# Side-chain requirements of a minibinder against a bacterial NifU N-terminal domain protein

The site considered here poses a problem of mixed chemistry. Exposed aromatic and aliphatic groups lie beside loops whose backbones offer hydrogen bonds, and beside strands where acidic and basic side chains sit close together. A binder has to cover the nonpolar surface while compensating the polar groups that it removes from water. The target is a bacterial NIF system FeS cluster assembly NifU N-terminal domain-containing protein, and the binder is an 83-residue minibinder.

Target sequence: MDLDPVTWFDEHFRNPRHAGSLPADDIDVGTGRVEDARSGDVTRLQVRIDKVSREILDARFKAYGCSFTIASASFITDLVIGRKMVSALAITLDEINEALSLPVTKRYCAELARDAMQLAVVDYETKQDAKAHVISEQNR

Starting binder sequence: MSRYSYSGYFAFDPEEKKERAIQYFPELIEELGIDLEDEEDAEIVEEIRERLSAELKVADTAEEALETYFDNQFELLEAFRRR

In the starting complex, helix 1 of the binder runs from target E35 and Y64 toward target F13 and R14. Helix 3 also meets target Y64 and presents glutamates to target R33, R44 and K62. All structures here are modeled, and every effect on binding is predicted rather than measured. Each variant is compared with its parent, the best design up to that point, and mutations always refer to the binder.

## R3N/R81G

R3N/R81G is predicted to bind more tightly than the starting design. Loop position 3 has no stable contact with the target before or after. Loop residue R81 rests against target N15, whereas glycine only grazes target R14, and the binder shifts its pose. Removing the long side chain may let the binder settle differently, but neither mutation is tested alone. This variant becomes the parent.

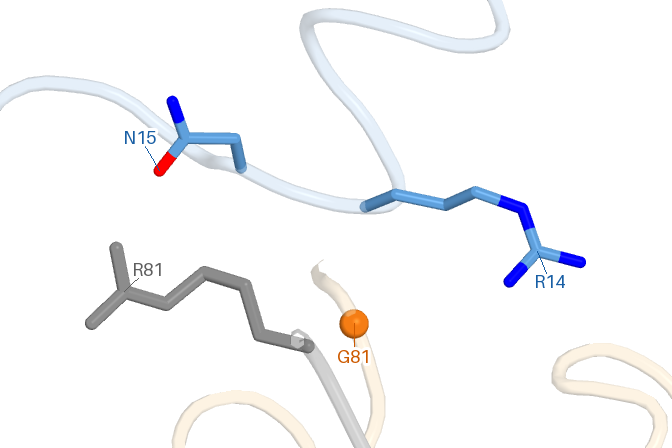
R81G is shown near target R14 and N15, with the old side chain in gray, the new residue in orange and target residues in blue. Throughout, dashed lines are the polar contacts of just the one model drawn; the description keeps to bonds found in a majority of the models.

## G8Y/E63K/R82Q

Predicted binding is much weaker with G8Y/E63K/R82Q. In the loops, Y8 brushes target R33 and Q82 settles against target N15. On helix 3, E63 has a marginal contact with target R33 that lysine loses. Reversing a charge near the target's basic strands is a plausible cost, although these small contact changes hardly explain so large an effect.

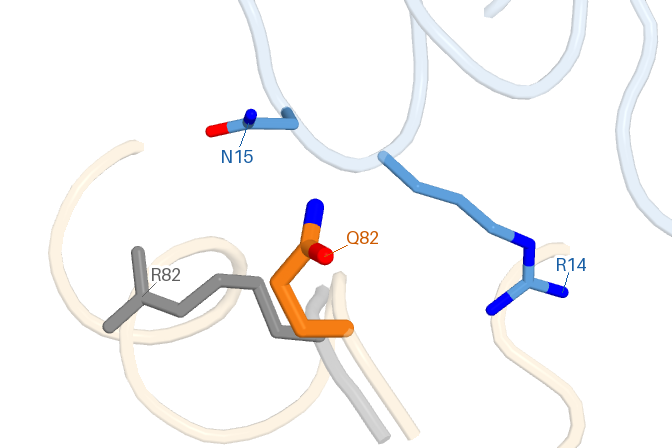
R82Q is shown with target R14 and N15.

## Y6P/K17I

The calculation strongly disfavors Y6P/K17I. On helix 1, K17 forms a salt bridge with target E35 and a hydrogen bond to the backbone of target G40. Isoleucine keeps the contacts with target Y64 but cannot replace the interactions of the charged amine. Their loss probably matters, though proline also removes the faint contacts of loop residue Y6.

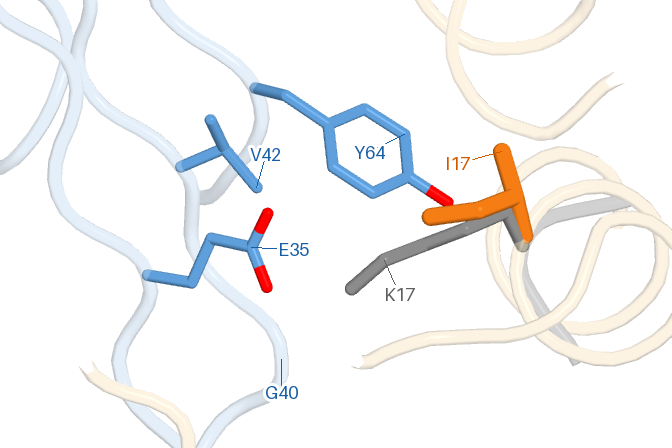
K17I is shown with target E35, G40, V42 and Y64.

## F12Y/E63R/Y69W

F12Y/E63R/Y69W is predicted to destabilize the complex severely. In the parent, loop residue F12 lies against target E35, while on helix 3 E63 approaches target R33 and Y69 leans on target Y64. The variant cannot be placed reliably, so its contacts are unknown. Larger rings and a reversed charge are both possible causes.

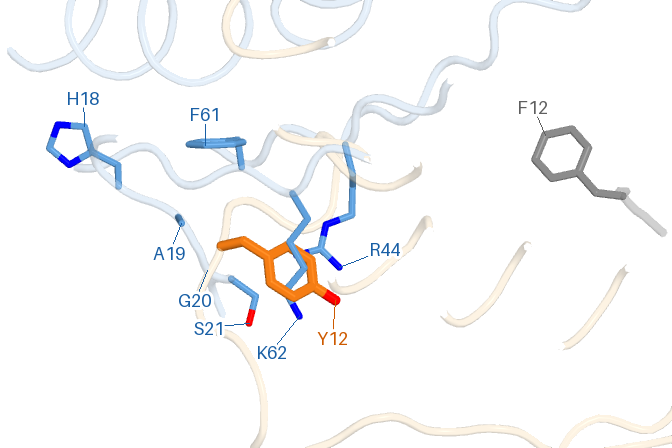
F12Y, laid onto the parent's pose, is shown with target H18, A19, G20, S21, R44, F61 and K62.

## Q73I

The single mutation Q73I is predicted to be helpful. On helix 3, glutamine hydrogen-bonds to the backbone of target A63 and lies against target I70, while isoleucine only skims I70. The pose shifts: binder Y24 meets target C66, binder L28 meets target S67, and binder E63 pairs with target R44. In exchange, binder Y24 leaves target S39 and Y64, and binder E31 loses its bond to the backbone of target S67. The benefit therefore seems to come from reseating the binder more than from isoleucine's own contact. Q73I is carried forward.

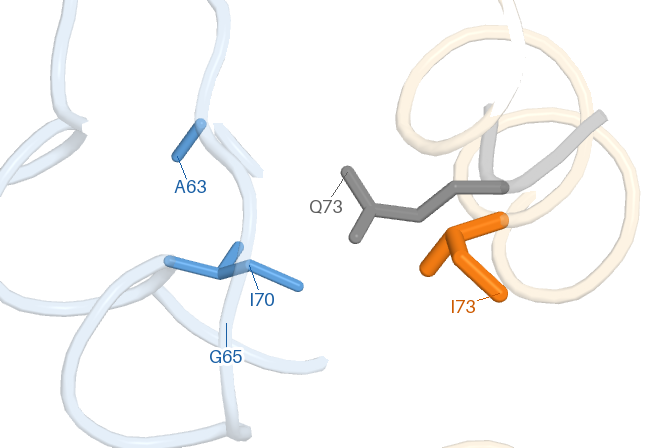
Q73I is shown with target A63, G65 and I70.

## Y69V

Y69V is predicted to bind much more weakly. In the current parent, this helix 3 tyrosine lies against target Y64 and hydrogen-bonds to the backbone of target G65. Valine still touches Y64 but has neither the reach nor the hydroxyl for that bond. Binder K17 also loses its hold on target G40 and Y64 and moves near the like charge of target R33. New hydrogen bonds from binder Y24 do not compensate, which suggests that Y69 helps to position the surrounding interface.

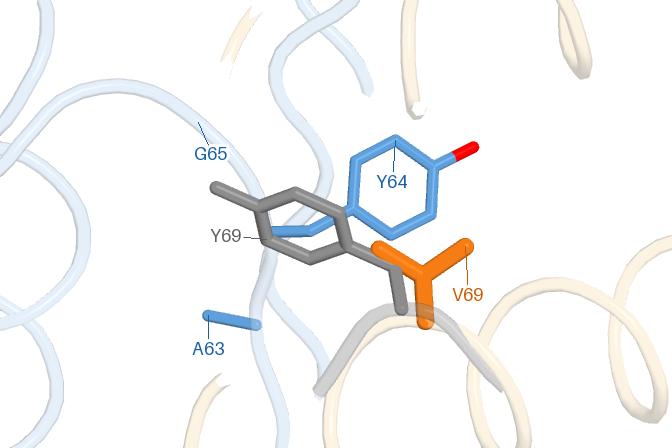
Y69V is shown with target A63, Y64 and G65.

## Y24F/E27R

The helix 1 pair Y24F/E27R is disfavored by the calculation. Y24 hydrogen-bonds to target D41 and covers target G65 and C66. Phenylalanine lies against target Y64 and G65, without the hydroxyl needed for D41. Binder L32 also loses its backbone hydrogen bond to target R14, although binder R82 gains a salt bridge with target E11. Since position 27 makes no lasting contact in either form, the missing hydroxyl is the likelier cause.

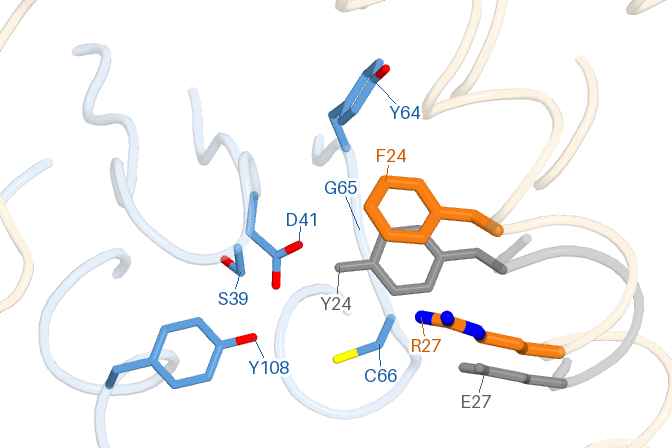
Y24F and E27R are shown with target S39, D41, Y64, G65, C66 and Y108.

## F10Y/L77I/R82N

Predicted binding is essentially unchanged by F10Y/L77I/R82N. In the loops, Y10 reaches target A37 and N82 hydrogen-bonds to target N15. On helix 3, I77 adds target R14 and I70 to its existing contacts with target F13 and P16. Binder L32 meanwhile lets go of target R14, so gains and losses may cancel. The parent is retained.

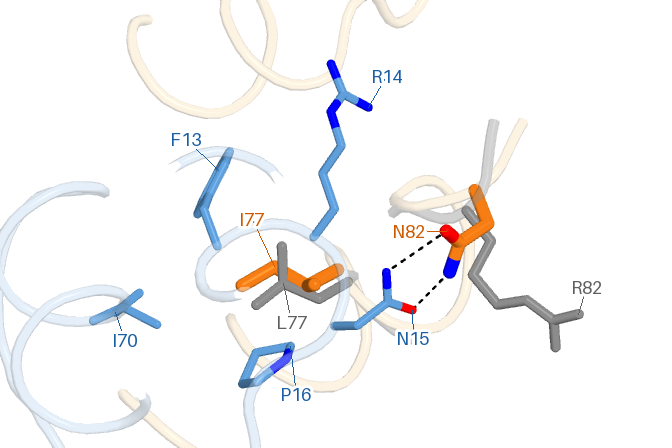
L77I and R82N are shown with target F13, R14, N15, P16 and I70.

## R20F/R83F

R20F/R83F is predicted to be very harmful. R20 on helix 1 hydrogen-bonds to the backbone of target S39, while the terminal R83 only brushes target R14. No dependable pose emerges for the variant. A phenyl ring cannot donate that hydrogen bond, which makes position 20 a reasonable but unproven source of the loss.

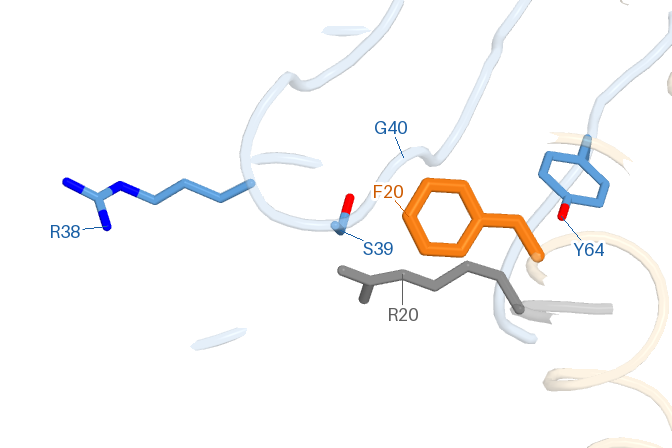
R20F is shown with target R38, S39, G40 and Y64.

## S7T/L32Q/E67P

With S7T/L32Q/E67P, predicted binding is far weaker. In the parent, loop residue S7 has no persistent contact, L32 on helix 1 covers target F13 and R14, and E67 on helix 3 forms salt bridges with target R44 and K62. The variant's placement is too uncertain to interpret. Proline removes the charge and may distort the helix, while glutamine puts a polar group at a largely nonpolar contact.

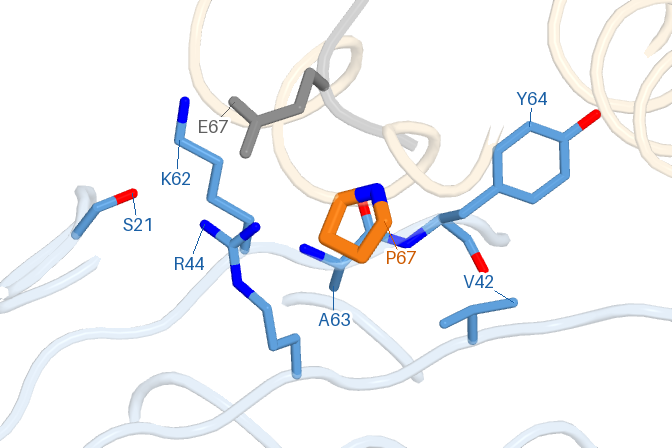
E67P, laid onto the parent's pose, is shown with target S21, V42, R44, K62, A63 and Y64.

## S2Y/Y24T

S2Y/Y24T is predicted to destabilize the complex. Loop position 2 stays out of steady contact. Threonine at position 24 scarcely reaches target G65 and C66 and loses the hydrogen bond to target D41, which now pairs with binder R20. Binder L32 again loses its backbone bond to target R14. Taken with Y24F, this suggests that the position needs a hydroxyl held at the length of a tyrosine.

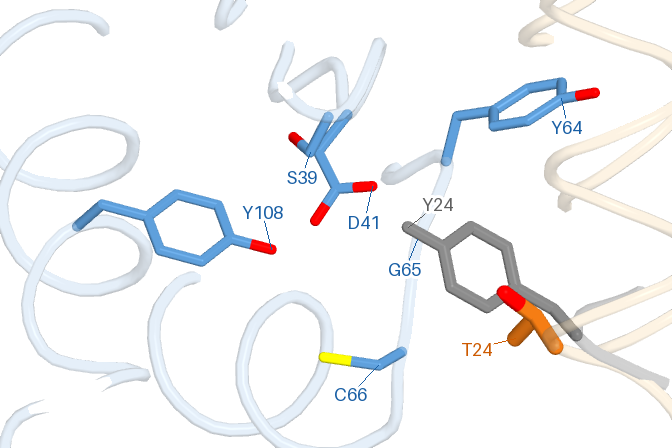
Y24T is shown with target S39, D41, Y64, G65, C66 and Y108.

## L77I

On its own, L77I is predicted to be harmless, with no clear gain. Isoleucine keeps target F13 and P16 and adds target R14 and I70, while binder L32 ceases to lie against R14. Touching more residues need not improve a design, and the parent keeps its leucine.

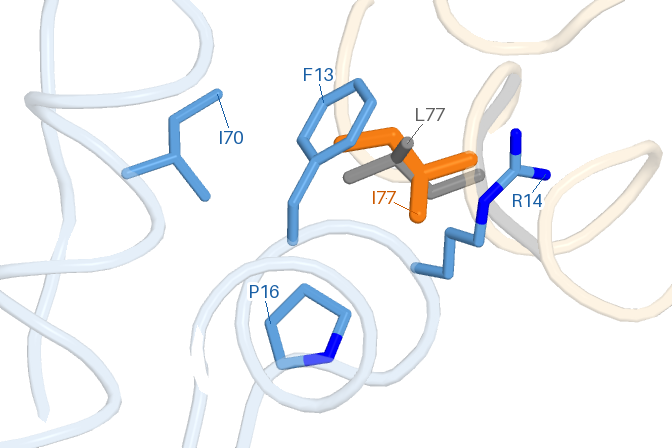
L77I is shown with target F13, R14, P16 and I70.

## G8T/F10Y/L66E

The calculation favors G8T/F10Y/L66E. On helix 3, L66 lies across target V42, R44, K62, A63 and Y64. Glutamate retains V42 and Y64 and forms a salt bridge with target R33, despite approaching the like charge of target E35. Binder E63 gives up its bridges to target R33 and R44.

In the binder's loop, T8 makes no stable contact, Y10 meets target A37, and the F12 backbone gains a hydrogen bond to target E35. Glutamate plausibly suits this border between nonpolar and charged surface, but its contribution is not isolated. All three mutations pass into the new parent.

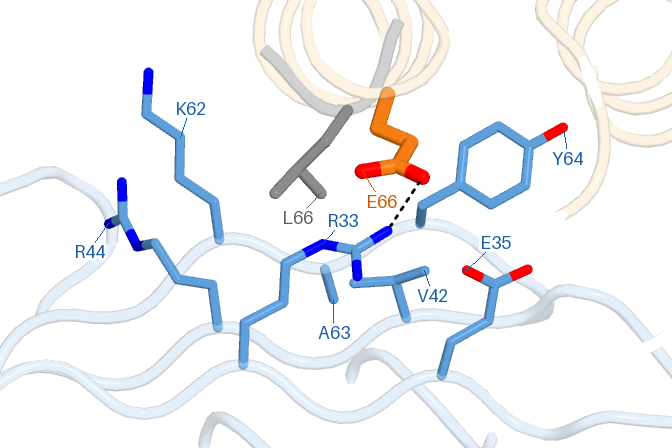
L66E is shown with target R33, E35, V42, R44, K62, A63 and Y64.

## K17Q/F74Y

K17Q/F74Y is predicted to bind more weakly. Glutamine preserves the contacts with target G40 and Y64 and removes the like-charge approach to target R33, but forfeits the salt bridge with target E35. The backbone of binder F12 also releases E35. On helix 3, either ring at position 74 covers target P16 and A19. As with K17I, the lost charge pair is a likely explanation.

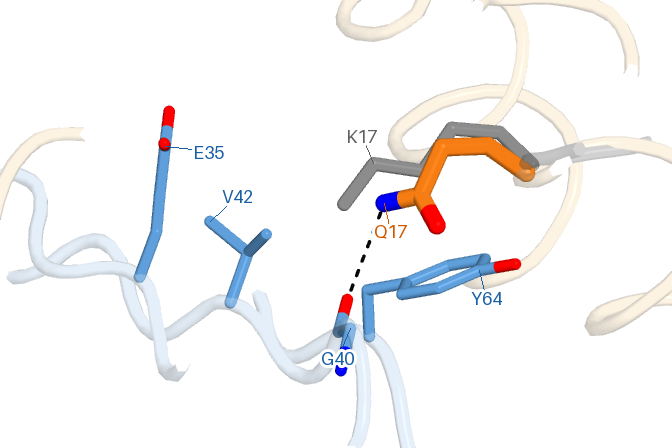
K17Q is shown with target E35, G40, V42 and Y64.

## R20Q/E31G/Y69S

R20Q/E31G/Y69S is strongly disfavored by the calculation. Q20 still bonds to the target backbone, at S39 and G40. On helix 1, glycine removes the contact of E31 with target F13 and its hydrogen bond to target S67. S69 touches target Y64 but no longer reaches target G65, and the packing of binder F70 and L77 changes. The shortened side chains at 31 and 69 may both contribute.

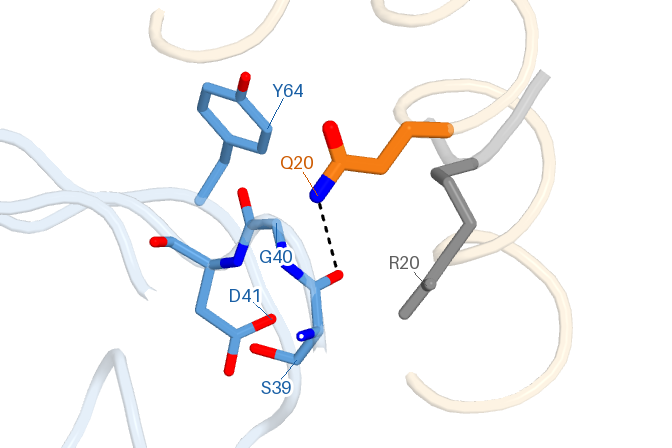
R20Q is shown with target S39, G40, D41 and Y64.

## E66I/Y69V/L77F

Predicted binding is much weaker for the helix 3 combination E66I/Y69V/L77F. I66 keeps only target V42, losing the salt bridge with target R33, and V69 loses target G65. F77 extends its contacts to target I70 without rescuing the variant. Y69V alone is predicted to be very harmful in an earlier parent, so it could account for much of this result.

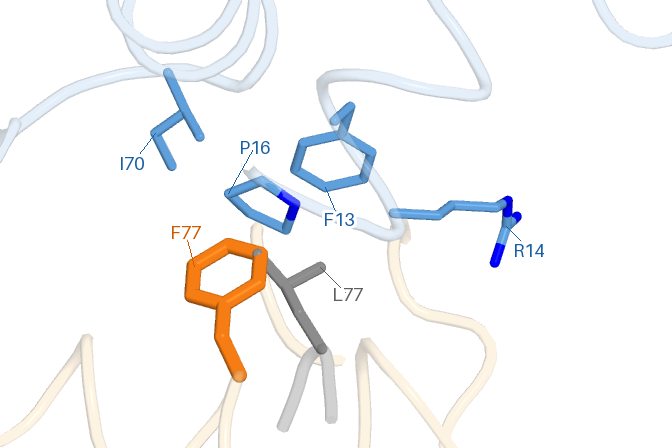
L77F is shown with target F13, R14, P16 and I70.

## E67Q/R82F

E67Q/R82F is predicted to be harmful. Q67 hydrogen-bonds to target K62 but loses the salt bridge with target R44, and the bridge from binder D71 to target K62 also disappears. In the terminal loop, position 82 moves from target N15 to R14. A neutral amide appears to be a poorer partner for this basic patch than a carboxylate, although R82F may share the cost.

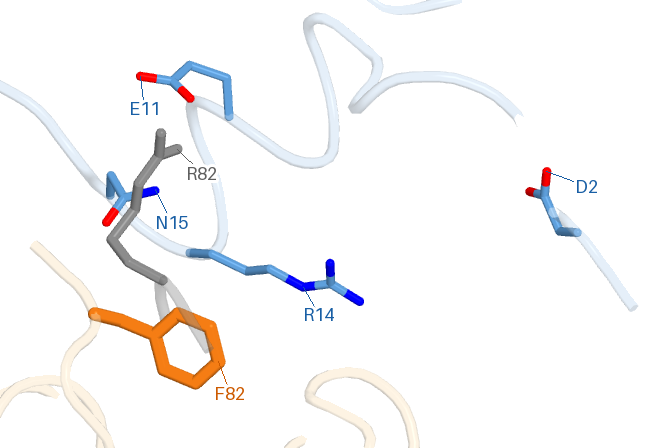
R82F is shown with target D2, E11, R14 and N15.

## R20I/E66G/Y69F

R20I/E66G/Y69F is predicted to destabilize the complex greatly. Each mutation removes a polar interaction: I20 loses the hydrogen bond to the backbone of target S39, G66 the salt bridge with target R33, and F69 the hydrogen bond to the backbone of target G65. The ring at 69 still lies against target Y64, which apparently cannot offset these combined losses.

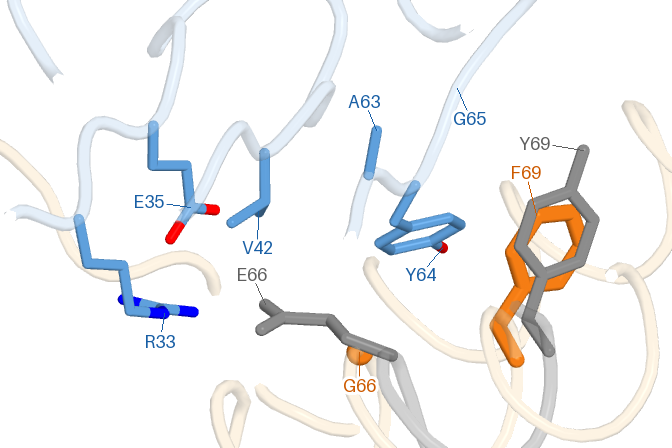
E66G and Y69F are shown with target R33, E35, V42, A63, Y64 and G65.

## The accumulated mutations: R3N/G8T/F10Y/L66E/Q73I/R81G

The best design overall is the G8T/F10Y/L66E variant, which inherits R3N/R81G and Q73I. Its predicted binding is much stronger than that of the starting design, and its interface is modeled with confidence.

Final binder sequence: MSNYSYSTYYAFDPEEKKERAIQYFPELIEELGIDLEDEEDAEIVEEIRERLSAELKVADTAEEAEETYFDNIFELLEAFGRR

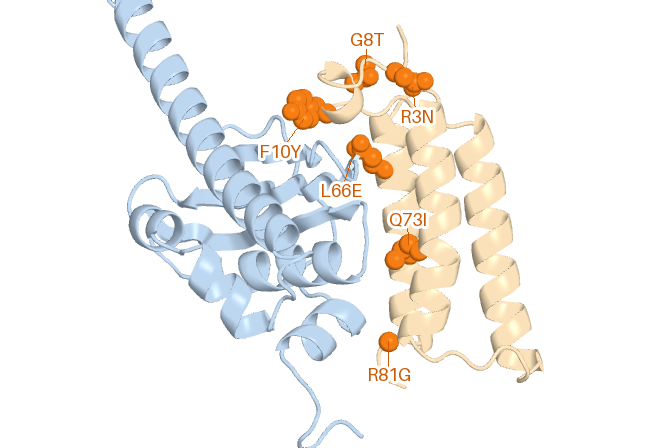
The final complex is shown with the target in pale blue, the binder in pale orange and the side chains that differ from the start as orange spheres.

## What the target asks of a binder

At the center of the interface, the predictions favor tyrosines that combine packing with a hydrogen bond: binder Y69 for target Y64 and the G65 backbone, and binder Y24 for target G65, C66 and D41. The evidence is firmest for Y69, whose replacement is tested alone. Around them, the favored design pairs binder K17 with target E35, binder R20 with the backbone of target S39, and binder E66, E67 and D71 with target R33, R44 and K62, respectively.

Nonpolar binder residues L28, L32, F70, F74 and L77 cover the surface around target F13, P16 and A19, with binder E31 bonding to target S67 alongside. The calculation accepts leucine or isoleucine at position 77 and prefers isoleucine to glutamine at 73. It disfavors variants that replace either central tyrosine, strip the charge from 17, 20 or 67, make 63 basic, or put proline in helix 3, although most of these cautions rest on combined mutations. Overall, the predictions favor nonpolar coverage held in register by well-placed hydroxyls and complementary charges.